Fitting a nanobody to a DUF3572 protein

How can a binder cover oily side chains while accommodating the acids that lie among them? That is the problem posed by this largely helical site on a DUF3572 domain-containing protein from an unclassified Hyphomicrobium. Hydrophobic groups favor burial, whereas carboxylates need water or hydrogen-bond partners.

Target sequence: MCALKADRPKGLTREAAETIAIQAIGFLAEDPNRIGRFMALTGLEPDTLFAGAETAPVQVAVLDYLLSDESLLMVFSGHAALDPPAISAARALLDGAGHGGHD

Starting nanobody: QVQLVESGGGLAQAGGSLRLSCAASGRTSSYNIDAWFRQPPGKEREFVAAGSWSMVFTYYADSVKGRFTISRDNAKNTVYLQMNSLKPEDTAVYYCAALAIDPGGGGRVRYYWGQGTQVTVSS

A model of the two together, with the target as the first chain:
């Protein structure tokens, strides 16, 4: 799928990618159906989701979820004033090929 | 810089109630998550409750569901944890936390933590 390509906007930093991820968490949390489905599909319990929200695994999981649902992705993109390629790039950066991740 | 200050802890009897407050400053994002964690004696810090920015949704650990309620007073930028039907197992240092973005634009997403307030529930 095109949204999963590793291309990223010029100037995307790790900090900007984390910002997109926290916006995504907050976006899901404002709707019980959205966050409920996310937790059911990923198997994350509320304690794991919220205790791990600042970690790359949770952040990647949230962005993967949005990227897998085009309709939801477009709603989030509109809310956050972001293009879907920026979201895909954020996910790729946070998953990082080894060196940009959490310690 | 996000700063959080807890208050309202203290000693309670089993079955009693306490209301914790968390005054916040320095927030710049409308997608923040507010949360309460606790650290029981000799145990790791554990999740208690979280609420979305609007508090339309709240999420609770199973151990406190139905007894604790998280809420927010937007005018005071203060988050509350109403703790009812307290049990000795609720004894812990309670921390408020905000998942927020450093307003400097180069900071990392992280929980910002208060210093904690002790809650002790005697039988």
């Amino acid at each position: 799928m095109c949204a999963l390509k590793a291309d990223r906007p010029k100037g995307l930093t790790r900090e900007a990618a984390e910002t997109i991820a926290i916006q995504a968490i907050g976006f899901l949390a404002e709707d019980p159906n959205r966050i409920g489905r996310f937790m059911a599909l990923t198997g994350l319990e509320p304690d794991t989701l919220f205790a791990g929200a600042e970690t790359a695994p949770v952040q990647v999981a949230v962005l993967d979820y949005l990227l897998s649902d085009e309709s939801l992705l477009m709603v989030f993109s509109g809310h956050a004033a972001l293009d879907p390629p920026a979201i895909s790039a954020a996910r790729a950066l946070l998953d990082g090929a080894g060196h940009g991740g959490h310690d | 810089q996000v700063q959080l200050v807890e208050s309202g802890g203290g000693l309670a009897q089993a079955g009693g109630s306490l209301r914790l407050s968390c005054a916040a400053s320095g927030r710049t994002s409308s997608y923040n998550i507010d949360a309460w964690f606790r650290q029981p004696p000799g145990k790791e810090r554990e999740f208690v409750a979280a609420g979305s920015w609007s508090m339309v949704f709240t999420y609770y650990a199973d151990s406190v569901k139905g007894r604790f309620t998280i809420s927010r007073d937007n005018a005071k930028n203060t988050v509350y944890l109403q703790m009812n039907s307290l049990k000795p197992e609720d004894t812990a240092v309670y921390y408020c936390a905000a998942l927020a973005i450093d307003p400097g634009g180069g900071g990392r997403v992280r929980y910002y933590w208060g210093q904690g307030t002790q809650v002790t529930v005697s039988s």

Nothing here is measured: the structures are predicted, and each effect comes from comparing modelled interfaces. Numbering runs sequentially along each chain, without an antibody scheme. Every swap is made in the binder, and each step is compared with the incumbent, the best design so far.

Step 1. Gly107 in CDR3 grazes the target's Glu15. Does Gly107Pro increase binding, decrease it or leave it unchanged?

Result: Essentially unchanged, as predicted, so the incumbent stays. Proline brushes the target's Glu15, Ala16 and Thr19, probably too lightly to matter.

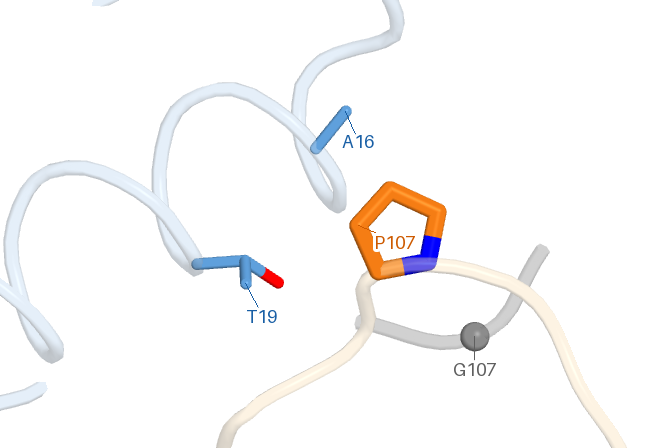
Gly107Pro near target Ala16 and Thr19, with the old binder laid onto the new pose (old side chain gray, new orange, target residues blue). Only one of the repeated predictions is pictured each time, with dashes for its possible hydrogen bonds; the discussion ignores those that don't recur across predictions.

Step 2. Ser52 in CDR2 rests against the target's Ala29 and Glu30 and hydrogen-bonds to the latter, while Gly107 skims Glu15. Does the Ser52Arg/Gly107Ser variant hold on as well as the incumbent?

Result: No, its predicted hold is far weaker, and no reliable pose emerges. Arginine may be too bulky for serine's place despite the nearby acid, though either swap could be responsible.

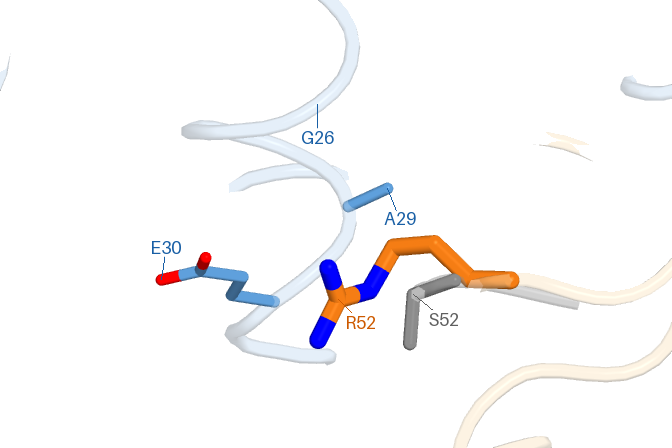
Ser52Arg beside target Gly26, Ala29 and Glu30.

Step 3. In CDR3, Leu99 meets the target's Ile22 and Ala53, and Ala100 has no steady contact. Tyr111 lies against target Phe50 and Glu54, hydrogen-bonding to both. Does Leu99Glu/Ala100Gly/Tyr111Leu make the binder stick better?

Result: No, modelled binding is much worse, and the binder's placement is uncertain. Putting a charge against a hydrophobic patch and removing tyrosine's hydroxyl are both plausible costs.

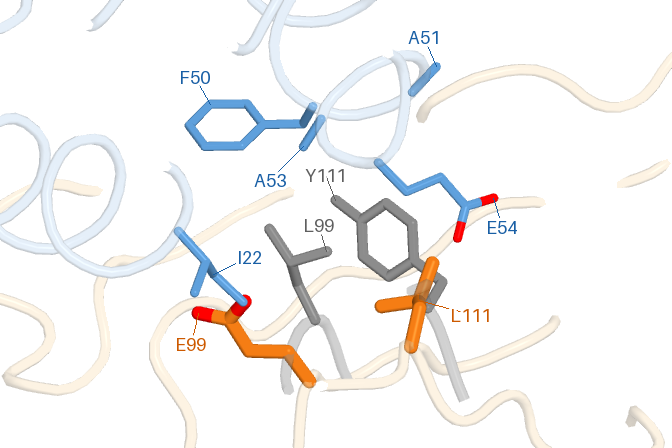
Tyr111Leu and Leu99Glu, laid onto the earlier pose, near target Ile22, Phe50, Ala53 and Glu54.

Step 4. Phe57 in CDR2 leans on the target's Glu30 and Pro32. Does Phe57Lys give the target a stronger partner?

Result: No, a weaker one is predicted, with no dependable pose. Lysine could in principle pair with the glutamate, but the ring's broad packing surface seems to be worth more.

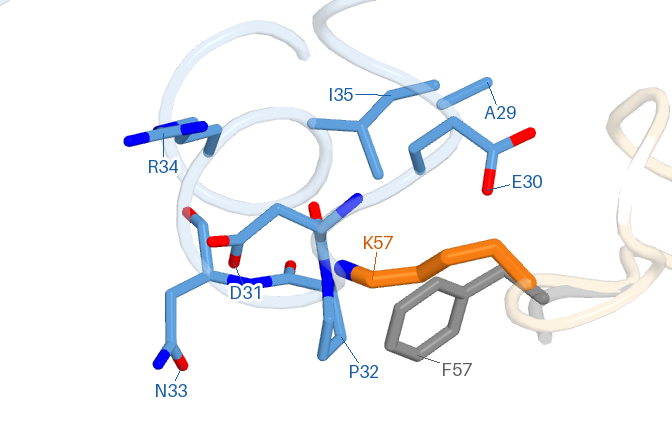
Phe57Lys, laid onto the earlier pose, near target Glu30, Pro32 and Ile35.

Step 5. Ser52 bonds to the target's Glu30, and Leu99 covers its Ile22 and Ala53. Would Ser52Asp/Leu99Ala be a setback?

Result: Yes, computed binding worsens sharply, and the complex has no clear arrangement. Aspartate may repel Glu30, while alanine probably leaves the hydrophobic patch underfilled.

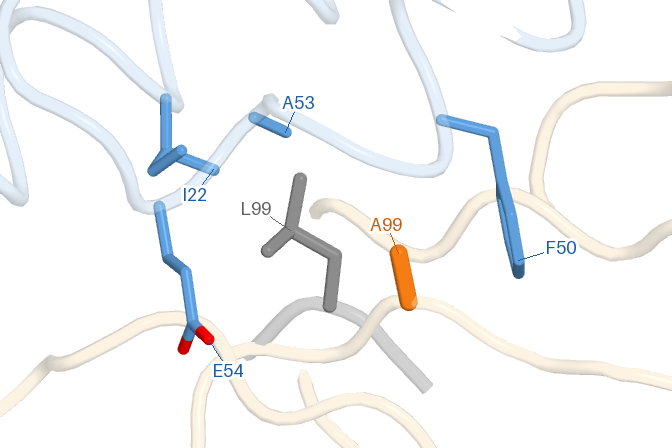
Leu99Ala near target Ile22, Phe50, Ala53 and Glu54.

Step 6. Gly106 in CDR3 only just reaches the target's Glu15. With Gly106Lys, is binding tightened or loosened?

Result: Seemingly neither, in the model, and the starting design remains the incumbent. Lysine finds no lasting contact, so its charge probably stays in solvent.

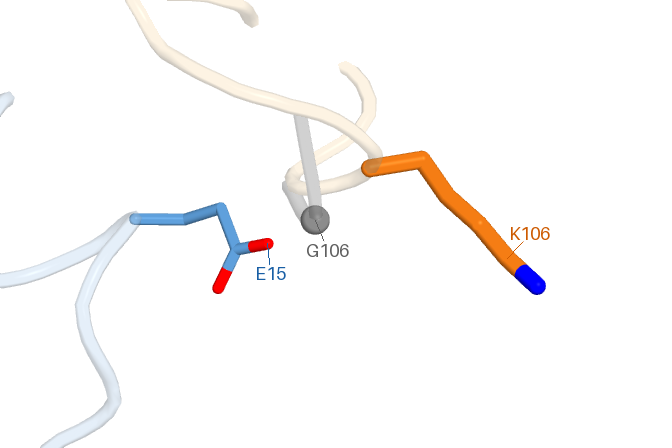
Gly106Lys with target Glu15.

Step 7. Val109 in CDR3 sits against the target's Glu18, Thr19 and Ile22. Does Val109Gly raise binding, lower it or leave it alone?

Result: Predicted binding rises greatly, making this the new incumbent. Gly109 forms a backbone hydrogen bond to target Thr19, and the binder's Arg108 now settles against Glu15. Losing the branched side chain likely lets the loop approach the helix in a more favorable shape.

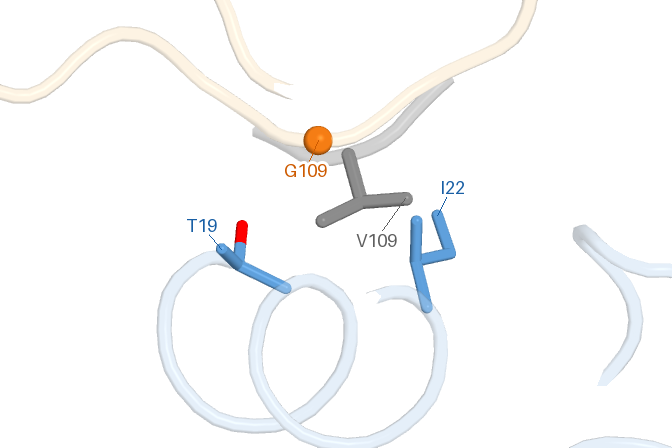
Val109Gly by target Thr19 and Ile22, with the old binder laid onto the new pose.

Step 8. In the incumbent's CDR2, Phe57 touches the target's Pro32, and Tyr59 its Pro46 and Phe50. Does Phe57Ile/Tyr59Arg keep as good a hold?

Result: No, it is expected to hold less well. Ile57 reaches target Ala29, Pro32 and Ile35, and Arg59 reaches Met39, Pro46 and Phe50. The wider reach does not explain the loss, but these nonpolar partners may prefer aromatic rings to a branched chain and a charge.

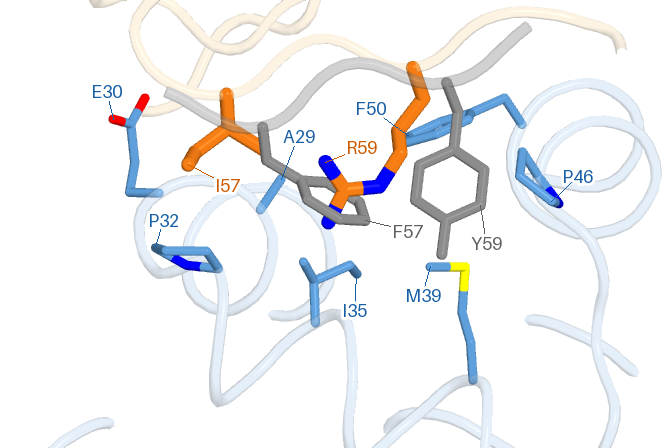
Tyr59Arg and Phe57Ile among target Ala29, Pro32, Ile35, Met39, Pro46 and Phe50.

Step 9. Tyr59 lies on the target's Pro46 and Phe50. Arg108 contacts its Glu15 and forms a salt bridge with Glu18, and Gly109 bonds to Thr19. Does Tyr59His/Arg108Val/Gly109Asn improve binding?

Result: No, the prediction is far worse. His59 keeps Pro46 and bonds to target Asp47 but leaves Phe50. Val108 cannot form the salt bridge, and Asn109 trades the backbone bond for packing on Thr19 and Ile22. Binder Phe57 and Ile101 also lose their contacts with target Pro32 and Gln23, respectively, so the cost may be spread widely.

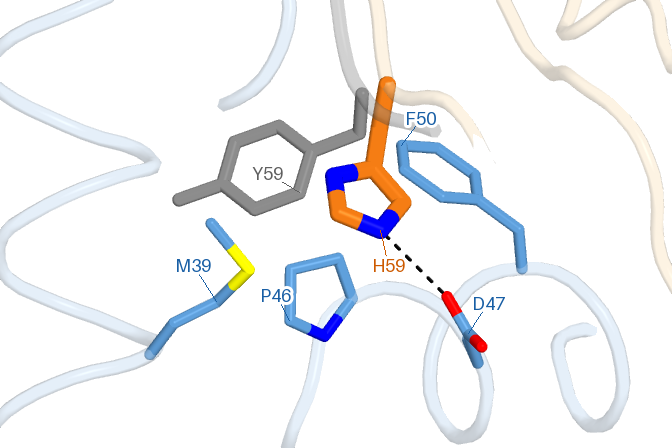
Tyr59His near target Met39, Pro46, Asp47 and Phe50.

Step 10. Tyr31 and Asn32 in CDR1 and Val56 in CDR2 make no steady target contact in the incumbent. Does Tyr31Ile/Asn32Gln/Val56Arg offer the target a stronger partner?

Result: Yes, a stronger one by prediction, and all three swaps carry forward. Gln32 now rests on target Ile22, while Ile31 and Arg56 remain unengaged. Glutamine's extra length may help, but its contribution is not isolated.

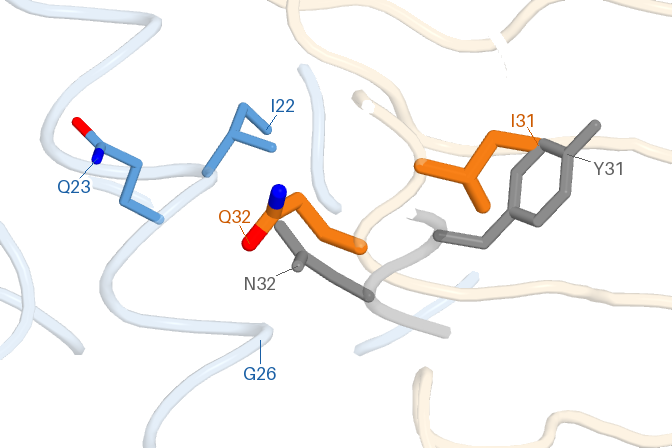
Tyr31Ile and Asn32Gln near target Ile22, Gln23 and Gly26.

Step 11. The binder's Ala50 in CDR2 abuts the target's Phe50, and Phe57 meets its Glu30 and Pro32. Would Ala50Leu/Phe57Met be a move backward?

Result: Yes, a large one in the model. Leu50 still touches Phe50, Met57 shifts to target Ala29 and Ile35, and Tyr59 gains Pro46. However, framework Phe47 loses target Pro46 and Phe50, and Gln32 loses Ile22. Leucine may crowd a snug fit, with the loss of the ring at 57 adding to the cost.

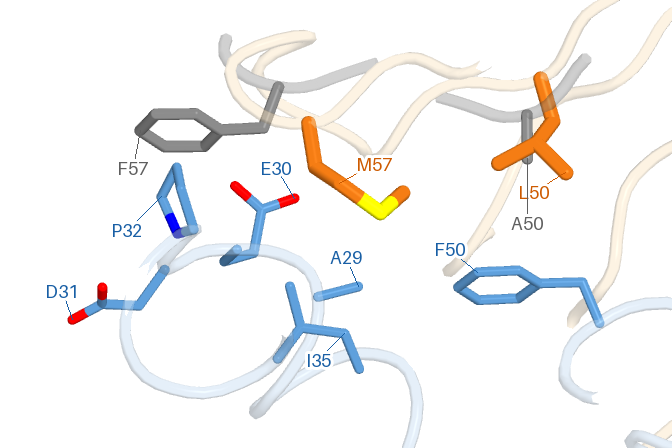
Phe57Met and Ala50Leu near target Ala29, Pro32, Ile35 and Phe50.

Step 12. Leu99 covers the target's Ile22 and Ala53, and Gly109 bonds through its backbone to Thr19. Does Leu99Gln/Gly109Ser tighten or loosen binding?

Result: It loosens greatly, by the look of the prediction, which settles on no trustworthy pose. A polar amide may suit the hydrophobic patch poorly, and even serine could hinder the loop's close approach.

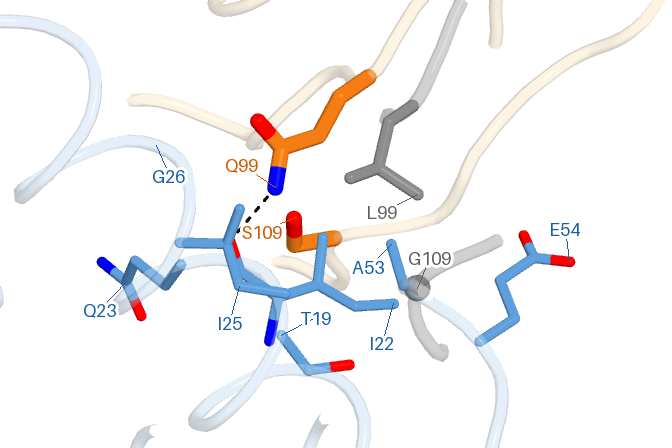
Leu99Gln and Gly109Ser near target Thr19, Ile22 and Ala53.

Step 13. Ser52 touches the target's Ala29 and bonds to Glu30, while Gly107 grazes Glu15. With Ser52Lys/Gly107Gln, does binding go up, go down or stay level?

Result: Computed binding goes down. Gln107 merely brushes target Glu15 and Thr19. Lys52 lies against Glu30 without serine's hydrogen bond, and binder Trp53 and Ser54 lose their bonds to that acid too. The long side chain probably disrupts the loop's grip on it.

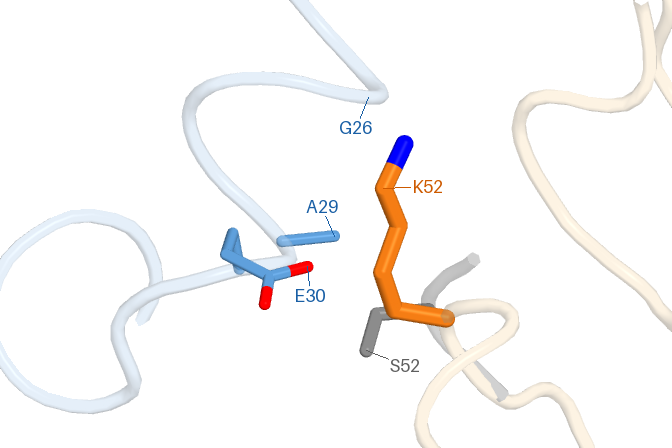
Ser52Lys beside target Gly26, Ala29 and Glu30.

Step 14. Ser29 in CDR1 has no steady contact, and Trp53 in CDR2 bonds to the target's Glu30 through its backbone. Does Ser29Phe/Trp53Gly hold on as well as the incumbent?

Result: Yes, and better still in the model, so it becomes the incumbent. Gly53 keeps the backbone bond, which needs no side chain. Phe29 makes no lasting contact, and Tyr111 stops packing against target Phe50, so the contacts leave the gain unexplained.

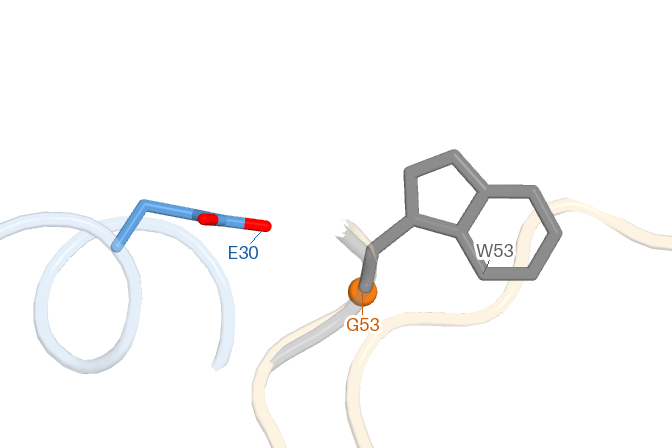
Trp53Gly beside target Glu30.

Step 15. Ser52 bonds to the target's Glu30, and Phe57 covers Glu30 and Pro32. Tyr59 bonds to the backbone of target Ala29 and packs against that residue, Ile35, Pro46 and Phe50. Does Ser52Tyr/Phe57Asn/Tyr59Arg make the binder stick better?

Result: No, predicted binding is much worse. Tyr52 reaches target Ala29, Ile35 and Phe50, and Tyr111 regains its packing on Phe50. But Asn57 keeps only Pro32, Arg59 keeps only Pro46 and Phe50, and binder residues 52 to 54 lose their bonds to Glu30. The new packing apparently cannot repay those losses.

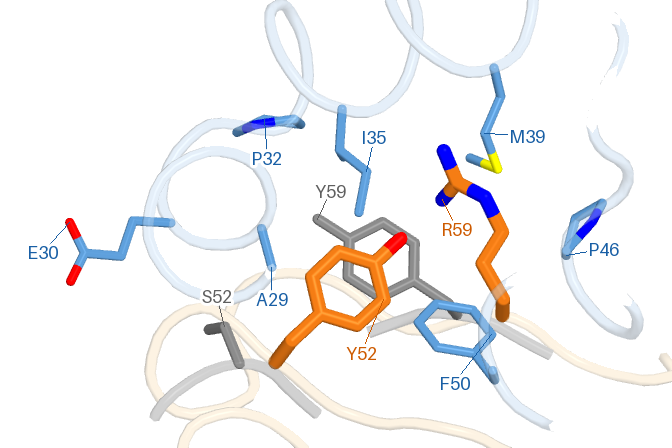
Tyr59Arg and Ser52Tyr near target Ala29, Glu30, Ile35, Pro46 and Phe50.

Step 16. Gly106 has no steady target contact in the incumbent. Does Gly106Pro give the target a stronger partner?

Result: No, a roughly equivalent one is predicted, and the incumbent stays. Proline just skims target Glu15, suggesting a tolerant position at the edge of the interface.

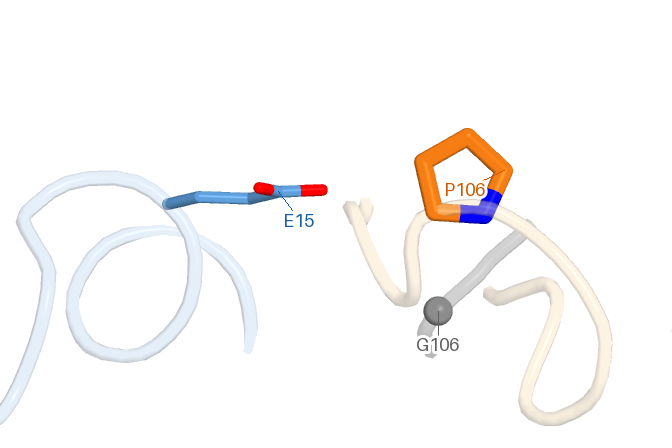
Gly106Pro with target Glu15.

The best design overall comes from step 14 and carries Ser29Phe/Tyr31Ile/Asn32Gln/Trp53Gly/Val56Arg/Val109Gly. Its interface is modelled with confidence, and its predicted binding is far better than that of the start.

Final nanobody: QVQLVESGGGLAQAGGSLRLSCAASGRTFSIQIDAWFRQPPGKEREFVAAGSGSMRFTYYADSVKGRFTISRDNAKNTVYLQMNSLKPEDTAVYYCAALAIDPGGGGRGRYYWGQGTQVTVSS

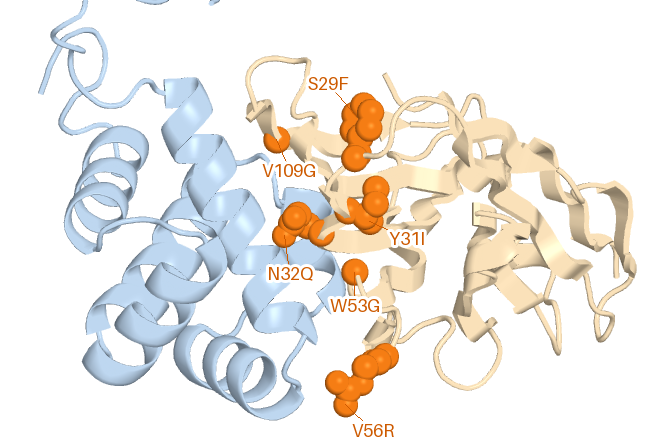
The final complex, with the target pale blue, the binder pale orange and the side chains that differ from the start as orange spheres.

What does this target want? The predictions favor hydrophobic cover over its nonpolar surface. Binder Ile33, Phe47, Ala50 and Tyr59 surround target Phe50, Phe57 covers Pro32, and Leu99 and Gln32 meet Ile22. They favor keeping rings at binder 57 and 59, a small residue at 50 and leucine at 99, although among these only position 57 is tested alone.

For the polar groups, the predictions favor close hydrogen bonds. Binder Ser52, Gly53 and Ser54 hold target Glu30, the backbones of Gly107 and Gly109 bond to Thr19, and Tyr111 bonds to Phe50 and Glu54. Arg108 adds a salt bridge to Glu15. Glycine at 109 is the clearest single gain, while 106 and 107 tolerate the single swaps tried there.

The modelled results argue against bulk or charge at binder 52, polar groups at 99 and a side chain at 109. They also discourage adding a positive charge simply because an acid is near: on this target, fit appears to come first.